The target is a DUF2442 domain-containing protein from the Terrabacteria group, possibly just one domain of it. The site centres on a few β-strands, with neighbouring helical turns, loops and the N-terminal segment. The binder is an antibody Fv. Nothing here rests on a binding measurement: structures and effects alike are predicted.

Target: MTISTSSDALAHPRAATVTVEASSLRVAVEDGREISVPLAWFDWLAKATDDQRRDFTLIGGGAGIWWEALDDGISVPRLFGLPEDI

Starting Fv: VH: QVQLQESGPGLVKPSETLSLTCTVSGYSISSGDYWGWIRQPPGKGLEWIGSISYSGSTLYNPSLKTRVTISVDTSKNQFSLKLSSVTAADTAVYYCARVALKVSSRYGIPYSLIDIWGQGTMVTVSS VL: QSALTQPPSASGSPGQSVTISCTGTSSASYMLWSLSWYQQHPGKAPKLMIYEVSKRPSGVPDRFSGSKSGNTASLTVSGLQAEDEADYYCSSLDPNDNHVFGGGTKLTVL

Numbering runs sequentially along each chain, not by an antibody scheme. Binder residues carry VH or VL, and the others are the target's. At the outset, VH I109 in CDR-H3 lies against the target's strands, VL Y30 and VL W33 meet W66, and VL K68 forms a salt bridge with D71. Each mutant is built on the parent, the best design so far, and compared with it.

VH V103R probably leaves the binder holding the target far less tightly. This CDR-H3 valine rests against E84, so an arginine might seem a natural salt-bridge partner. Yet the mutant has no reliable pose, suggesting that a long, charged side chain fits poorly here. The parent stays.

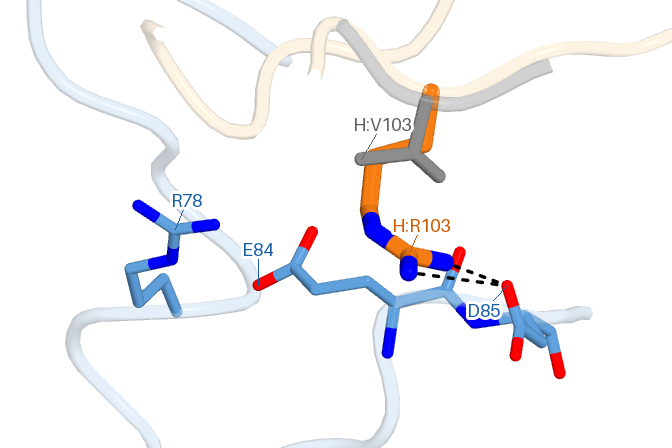
VH V103R near target R78, E84 and D85, with the old side chain gray, the new one orange and target residues blue. Throughout, dashed lines are the polar contacts of just the one model drawn; only those that persist from model to model count as bonds in the text.

VL L93I is expected to leave the complex about as strong as before. Neither isomer makes a lasting target contact from this CDR-L3 position, so moving the branch point seems to matter little, although the pose shifts. Leucine is retained.

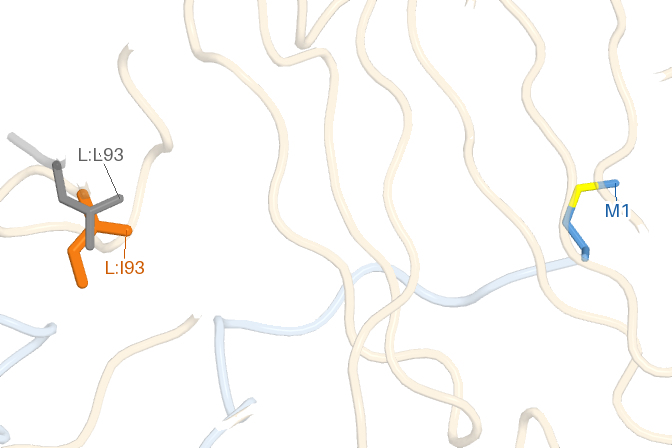
VL L93I, shown with target M1.

The VH I109M mutant is predicted to bind worse than the parent. The isoleucine sits against I59, G64, G73, I74 and S75, where the glycines let it approach the strand backbone. Methionine is also hydrophobic, but longer and more flexible, and it yields no trustworthy pose. Shape probably counts here, and the replacement is dropped.

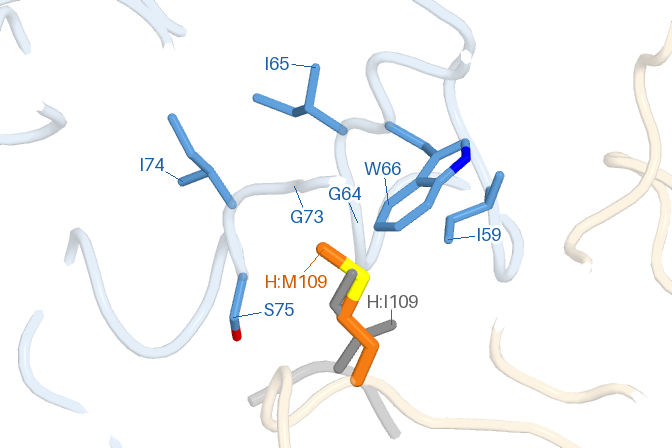
VH I109M among target I59, G64, W66, I74 and S75.

If VH Y111W is made, the binder should bind less well. This CDR-H3 tyrosine has no persistent target contact to lose, yet with tryptophan the complex cannot be placed with confidence. The larger ring may disturb the loop, but the contacts do not tell us. Tyrosine stays.

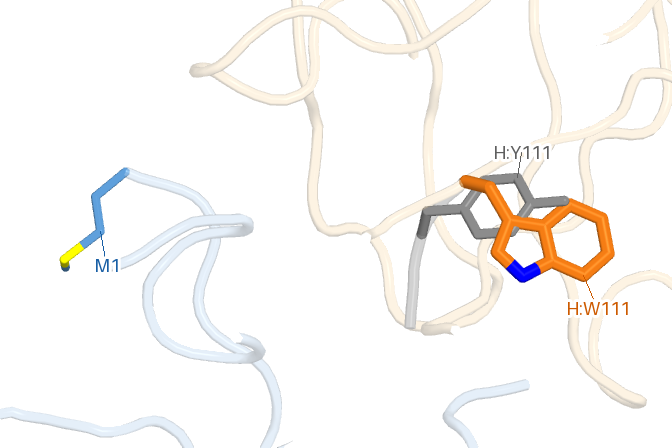
VH Y111W, shown with target M1.

With VH I109N, the predicted outcome is a steep decline. Asparagine puts a polar amide where isoleucine covers I59 and I74, and no dependable pose emerges. Burying that amide without hydrogen-bond partners would be costly, which may be why it fares worse than methionine. It too is discarded.

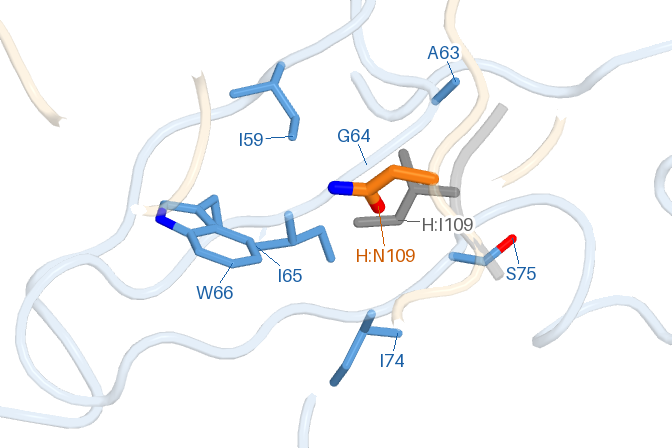
VH I109N laid onto the parent's pose, near target I59, G64, W66 and I74.

VH L59N probably leaves binding just about as tight. Neither side chain at this CDR-H2 position engages the target consistently. The pose shifts and VL P95 comes against the target's I59, but with no net benefit, so the parent is kept.

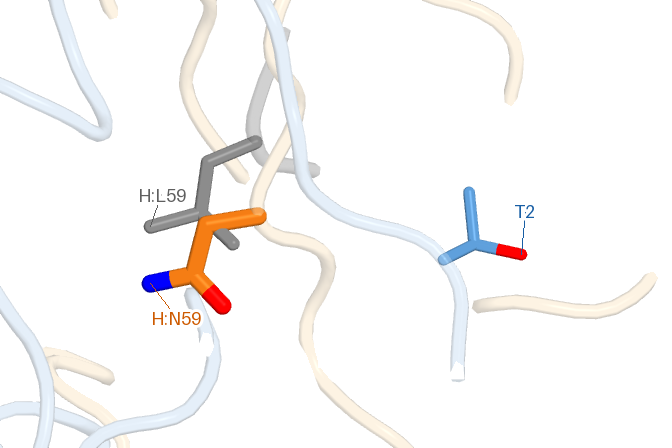
VH L59N, shown with target T2.

Together, VH K102A, VH V103I and VL P95A are expected to strengthen the complex. In CDR-H3, a lysine with no stable contact becomes an alanine grazing I3 and S4, while the new isoleucine gives up valine's contact with E84 and brushes S6. In CDR-L3, alanine keeps proline's backbone hydrogen bond to G60 and also lies against I59.

The pose shifts, bringing VH Y34 onto L10, and VH L113 and VL Y51 onto I3. Better hydrophobic contact with the target's N-terminal segment may be the reason, though no single replacement can be credited. This mutant becomes the parent.

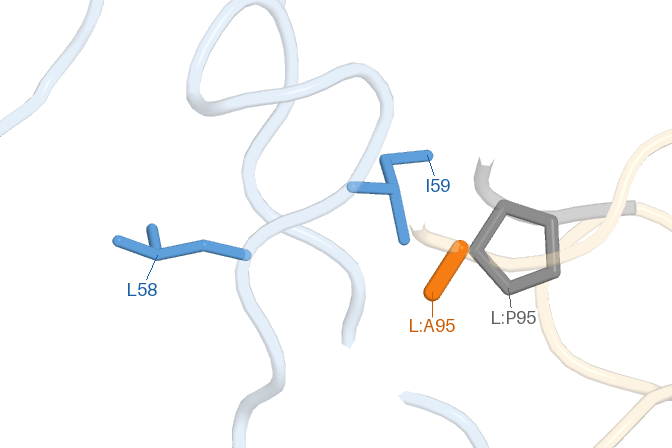
VL P95A beside target L58 and I59.

The VH A102F mutant is predicted to perform far worse than this parent. Alanine only just reaches I3 and S4, and with phenylalanine there is no credible pose. A rigid aromatic ring is probably more than this spot accommodates, so alanine remains.

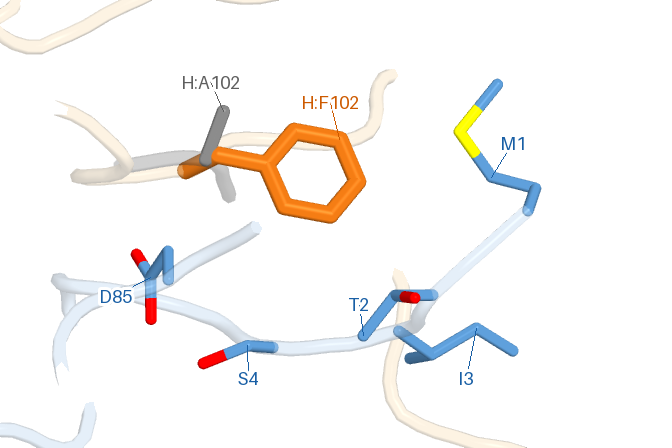
VH A102F near target M1, T2, I3, S4 and D85.

If VH D33Y is made, binding is expected to be much poorer. The CDR-H1 aspartate merely skims T5, yet the tyrosine mutant finds no reliable pose. So faint a contact cannot explain this; added bulk or lost charge may unsettle the loops. Aspartate is kept.

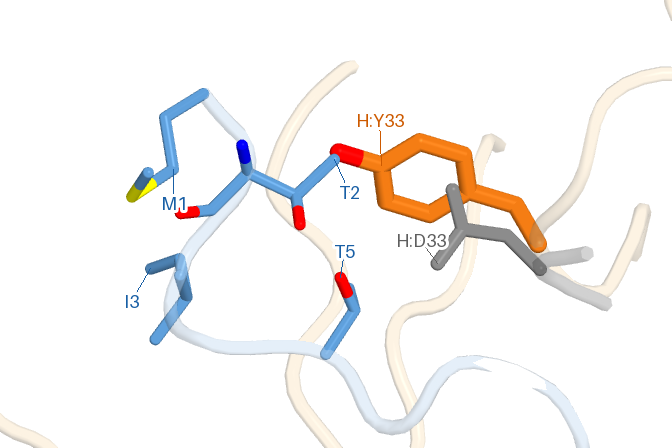
VH D33Y laid onto the parent's pose, near target M1, T2, I3 and T5.

For VH Y107H, the predicted outcome is an improvement. In CDR-H3, tyrosine lies against W66 and D72, whereas histidine keeps only W66. VH I109 now reaches W66 as well, so the smaller ring may let the loop settle more closely around the target's tryptophan. The replacement is carried forward.

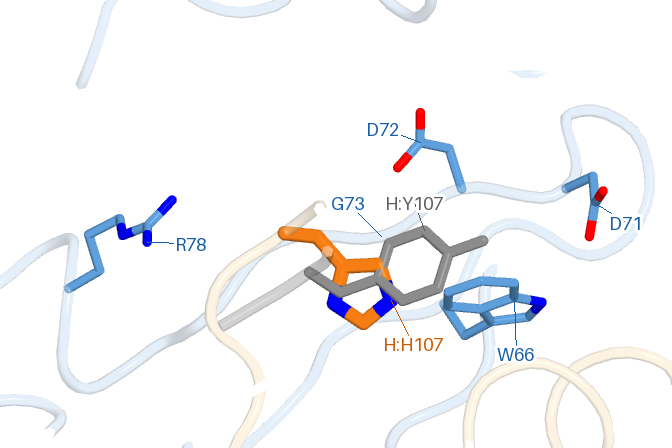
VH Y107H with target W66, D71, D72, G73 and R78.

VH L101S probably loosens binding a great deal. This CDR-H3 leucine makes only glancing contact with T2, but the serine mutant has no convincing pose. Leucine may support the loop's own packing, which a small polar residue would do poorly. The parent stands.

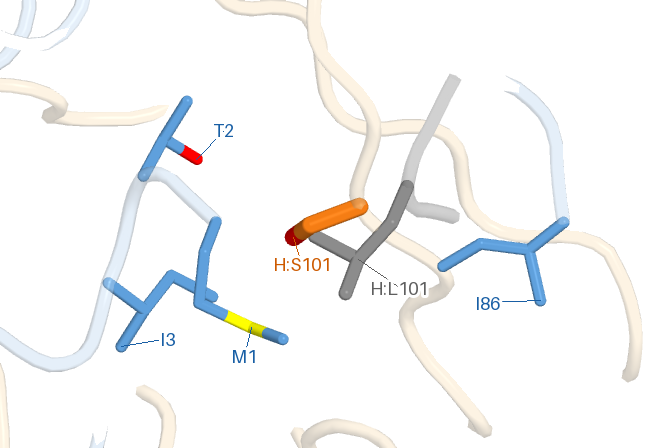
VH L101S near target M1, T2, I3 and I86.

VL V53L is expected to strengthen the complex. Neither valine nor leucine has a steady hold on the target from this CDR-L2 position, so the contacts leave the gain unexplained. An indirect effect through packing within VL is possible. Leucine joins the parent.

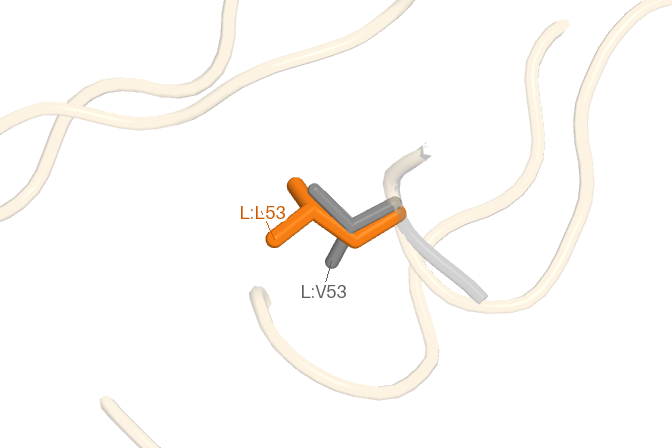
VL V53L, with the earlier binder laid onto the mutant's pose and no target residue close enough to draw.

The mutant combining VH D33T, VH A100S and VL S29G is predicted to perform far worse than the parent. VH position 33 is out of steady contact either way, and VH position 100, in CDR-H3, trades a light touch on I3 for one on I86. In CDR-L1, serine hydrogen-bonds to W66, E68 and D71, while glycine, lacking the hydroxyl, retains only the backbone bond to E68.

The pose also shifts. VH R106 loses the parent's salt bridge to D72 and hydrogen bond to the D71 backbone, and VH H107 leaves W66. New packing by VH I103 and VH S105 apparently cannot compensate. The blame cannot be apportioned, and none of the replacements is kept.

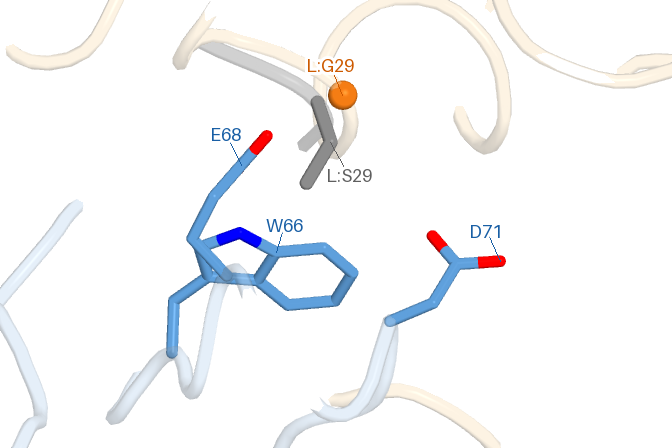
VL S29G with target W66, E68 and D71.

If VL D97Y is made, the binder should bind much worse. Locally it looks attractive: this CDR-L3 tyrosine keeps aspartate's contact with G60 and adds a hydrogen bond to its backbone. But the pose moves, VH R106 parts from D71 and D72, and VH H107 from W66. Those losses seem to outweigh fresh CDR-H3 contacts with A63, E84 and D85, and aspartate stays.

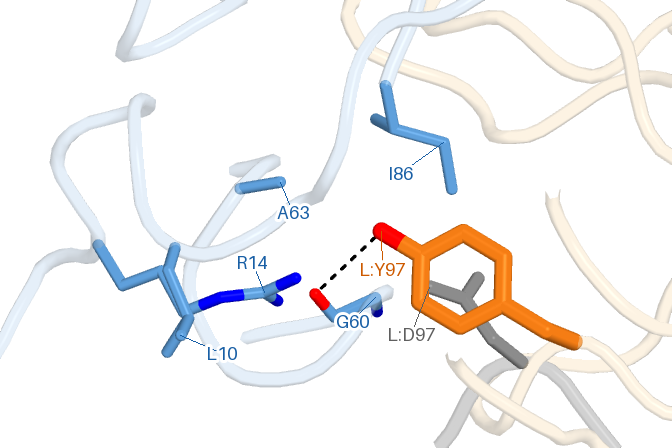
VL D97Y near target L10, R14, G60, A63 and I86.

With VH A102V, the predicted outcome is essentially no change. Alanine grazes S4 in this parent, and valine lightly touches I3 and S6 too. VH L101 gains a backbone hydrogen bond to S6, VH I103 meets S6 and VL Y51 meets I3, all without evident reward. Valine seems to fit where phenylalanine does not, but alanine is retained.

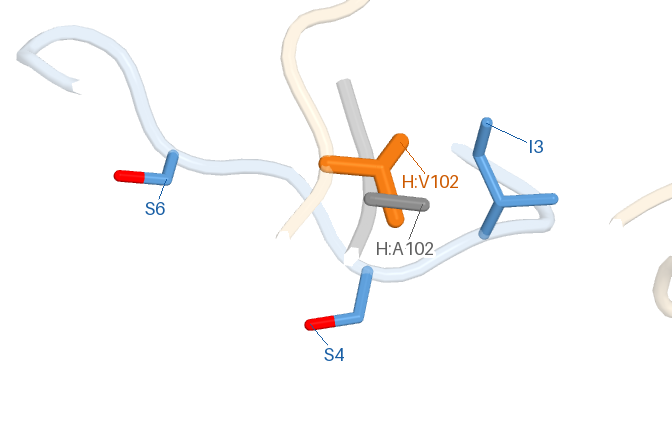
VH A102V beside target I3, S4 and S6.

VH I109L probably leaves the binder holding less tightly. Isoleucine spans I59, G64, W66, G73, I74 and S75; leucine keeps only S75. Although VH H107 gains a hydrogen bond to D72, VH R106 lets go of D71 and D72, and VL D97 of G60. Since the isomers are the same size, isoleucine's β-branched shape appears to be what suits this surface, and it stays.

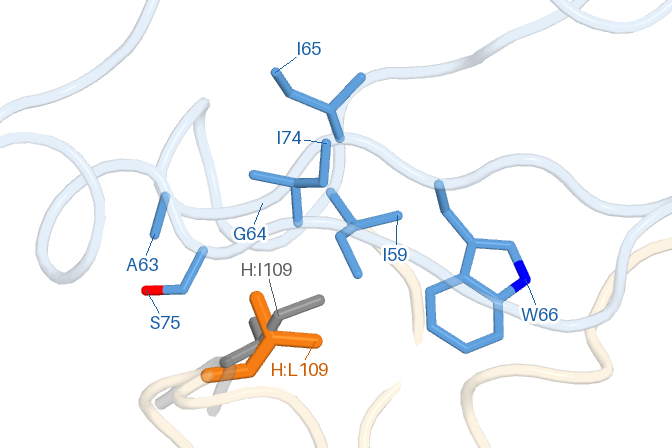
VH I109L among target I59, G64, W66, I74 and S75.

Made together, VH R98F, VH L101S and VL A95L are expected to weaken the complex. At the base of CDR-H3, phenylalanine reaches M1, where arginine has no steady contact, and VH Y27 and VH I116 join it. The serine skims T5 and S6 in place of leucine's I3 and S4.

VL L95 still meets I59 but lacks alanine's backbone hydrogen bonds to G60 and G61, and VL S29 loses its bond to D71. Those bonds may be worth more than extra packing on M1, though VH L101S, unfavourable alone, could also be responsible. The parent is unchanged.

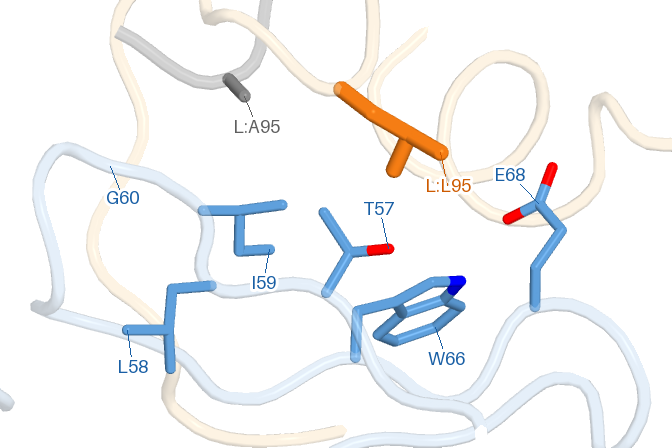
VL A95L near target L58, I59, G60, W66 and E68.

The mutant carrying VH D33E, VH S53D and VH S57D is predicted to perform far worse than the parent. The glutamate just reaches S4, where aspartate has no lasting contact. Both CDR-H2 serines lightly touch D8 and neither aspartate stays in contact, plausibly because like charges repel. In the shifted pose, VH H107 exchanges W66 for a hydrogen bond to D72 and VH P110 meets I59, while VH R106 loses D71 and D72. The individual effects cannot be separated, and the set is dropped.

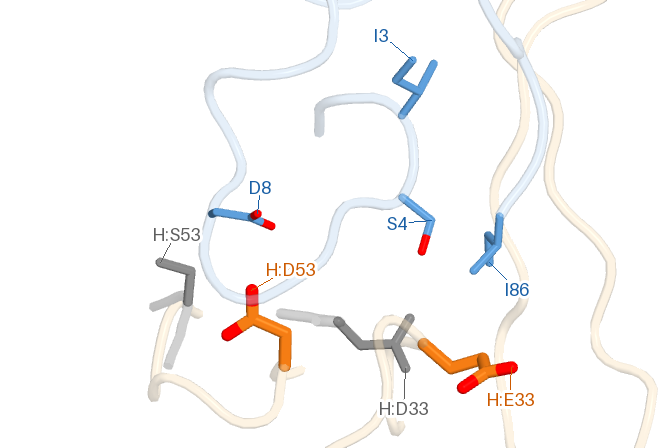
VH D33E and VH S53D near target I3, S4, D8 and I86.

The best design therefore carries VH K102A, VH V103I, VH Y107H, VL V53L and VL P95A. It is predicted to bind far better than the starting Fv, with a confidently modelled interface.

Final Fv: VH: QVQLQESGPGLVKPSETLSLTCTVSGYSISSGDYWGWIRQPPGKGLEWIGSISYSGSTLYNPSLKTRVTISVDTSKNQFSLKLSSVTAADTAVYYCARVALAISSRHGIPYSLIDIWGQGTMVTVSS VL: QSALTQPPSASGSPGQSVTISCTGTSSASYMLWSLSWYQQHPGKAPKLMIYELSKRPSGVPDRFSGSKSGNTASLTVSGLQAEDEADYYCSSLDANDNHVFGGGTKLTVL

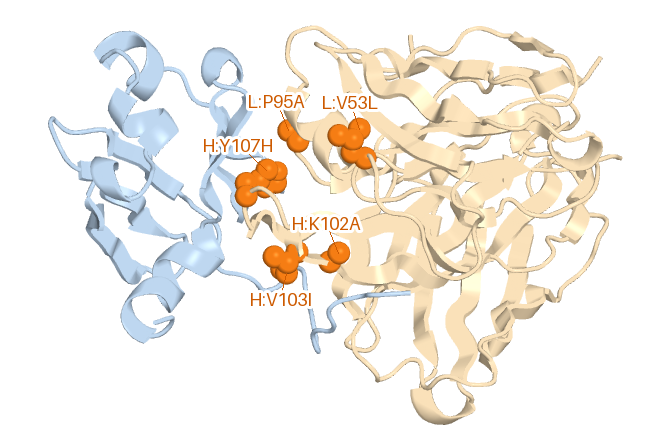
The whole final complex, with the target pale blue, the binder pale orange and side chains that differ from the start as orange spheres.

For this target, the predictions favor close packing on the strand surface around I59, W66 and I74. That means isoleucine at VH 109, in preference to leucine, methionine or asparagine, with VH G108 bonded through its backbone to S75 and VH P110 against A63 and P77. Aromatic rings gather at W66: VL Y30, VL W33 and VH 107, where histidine is favored over tyrosine.

The acidic E68, D71 and D72 call for hydrogen-bond donors and positive charge, supplied by VL S29, VL K68 and VH R106. At G60 and G61, the models favor backbone pairing with alanine at VL 95, and aspartate over tyrosine at VL 97. They also favor a small residue at VH 102, leucine at VH 101 and, for reasons the contacts do not show, leucine at VL 53.

They disfavor arginine at VH 103, larger aromatics at VH 33, VH 102 and VH 111 and, less certainly, added acids facing D8. New peripheral contacts appear to be a poor trade whenever they come at the cost of the hold on W66, D71 and D72.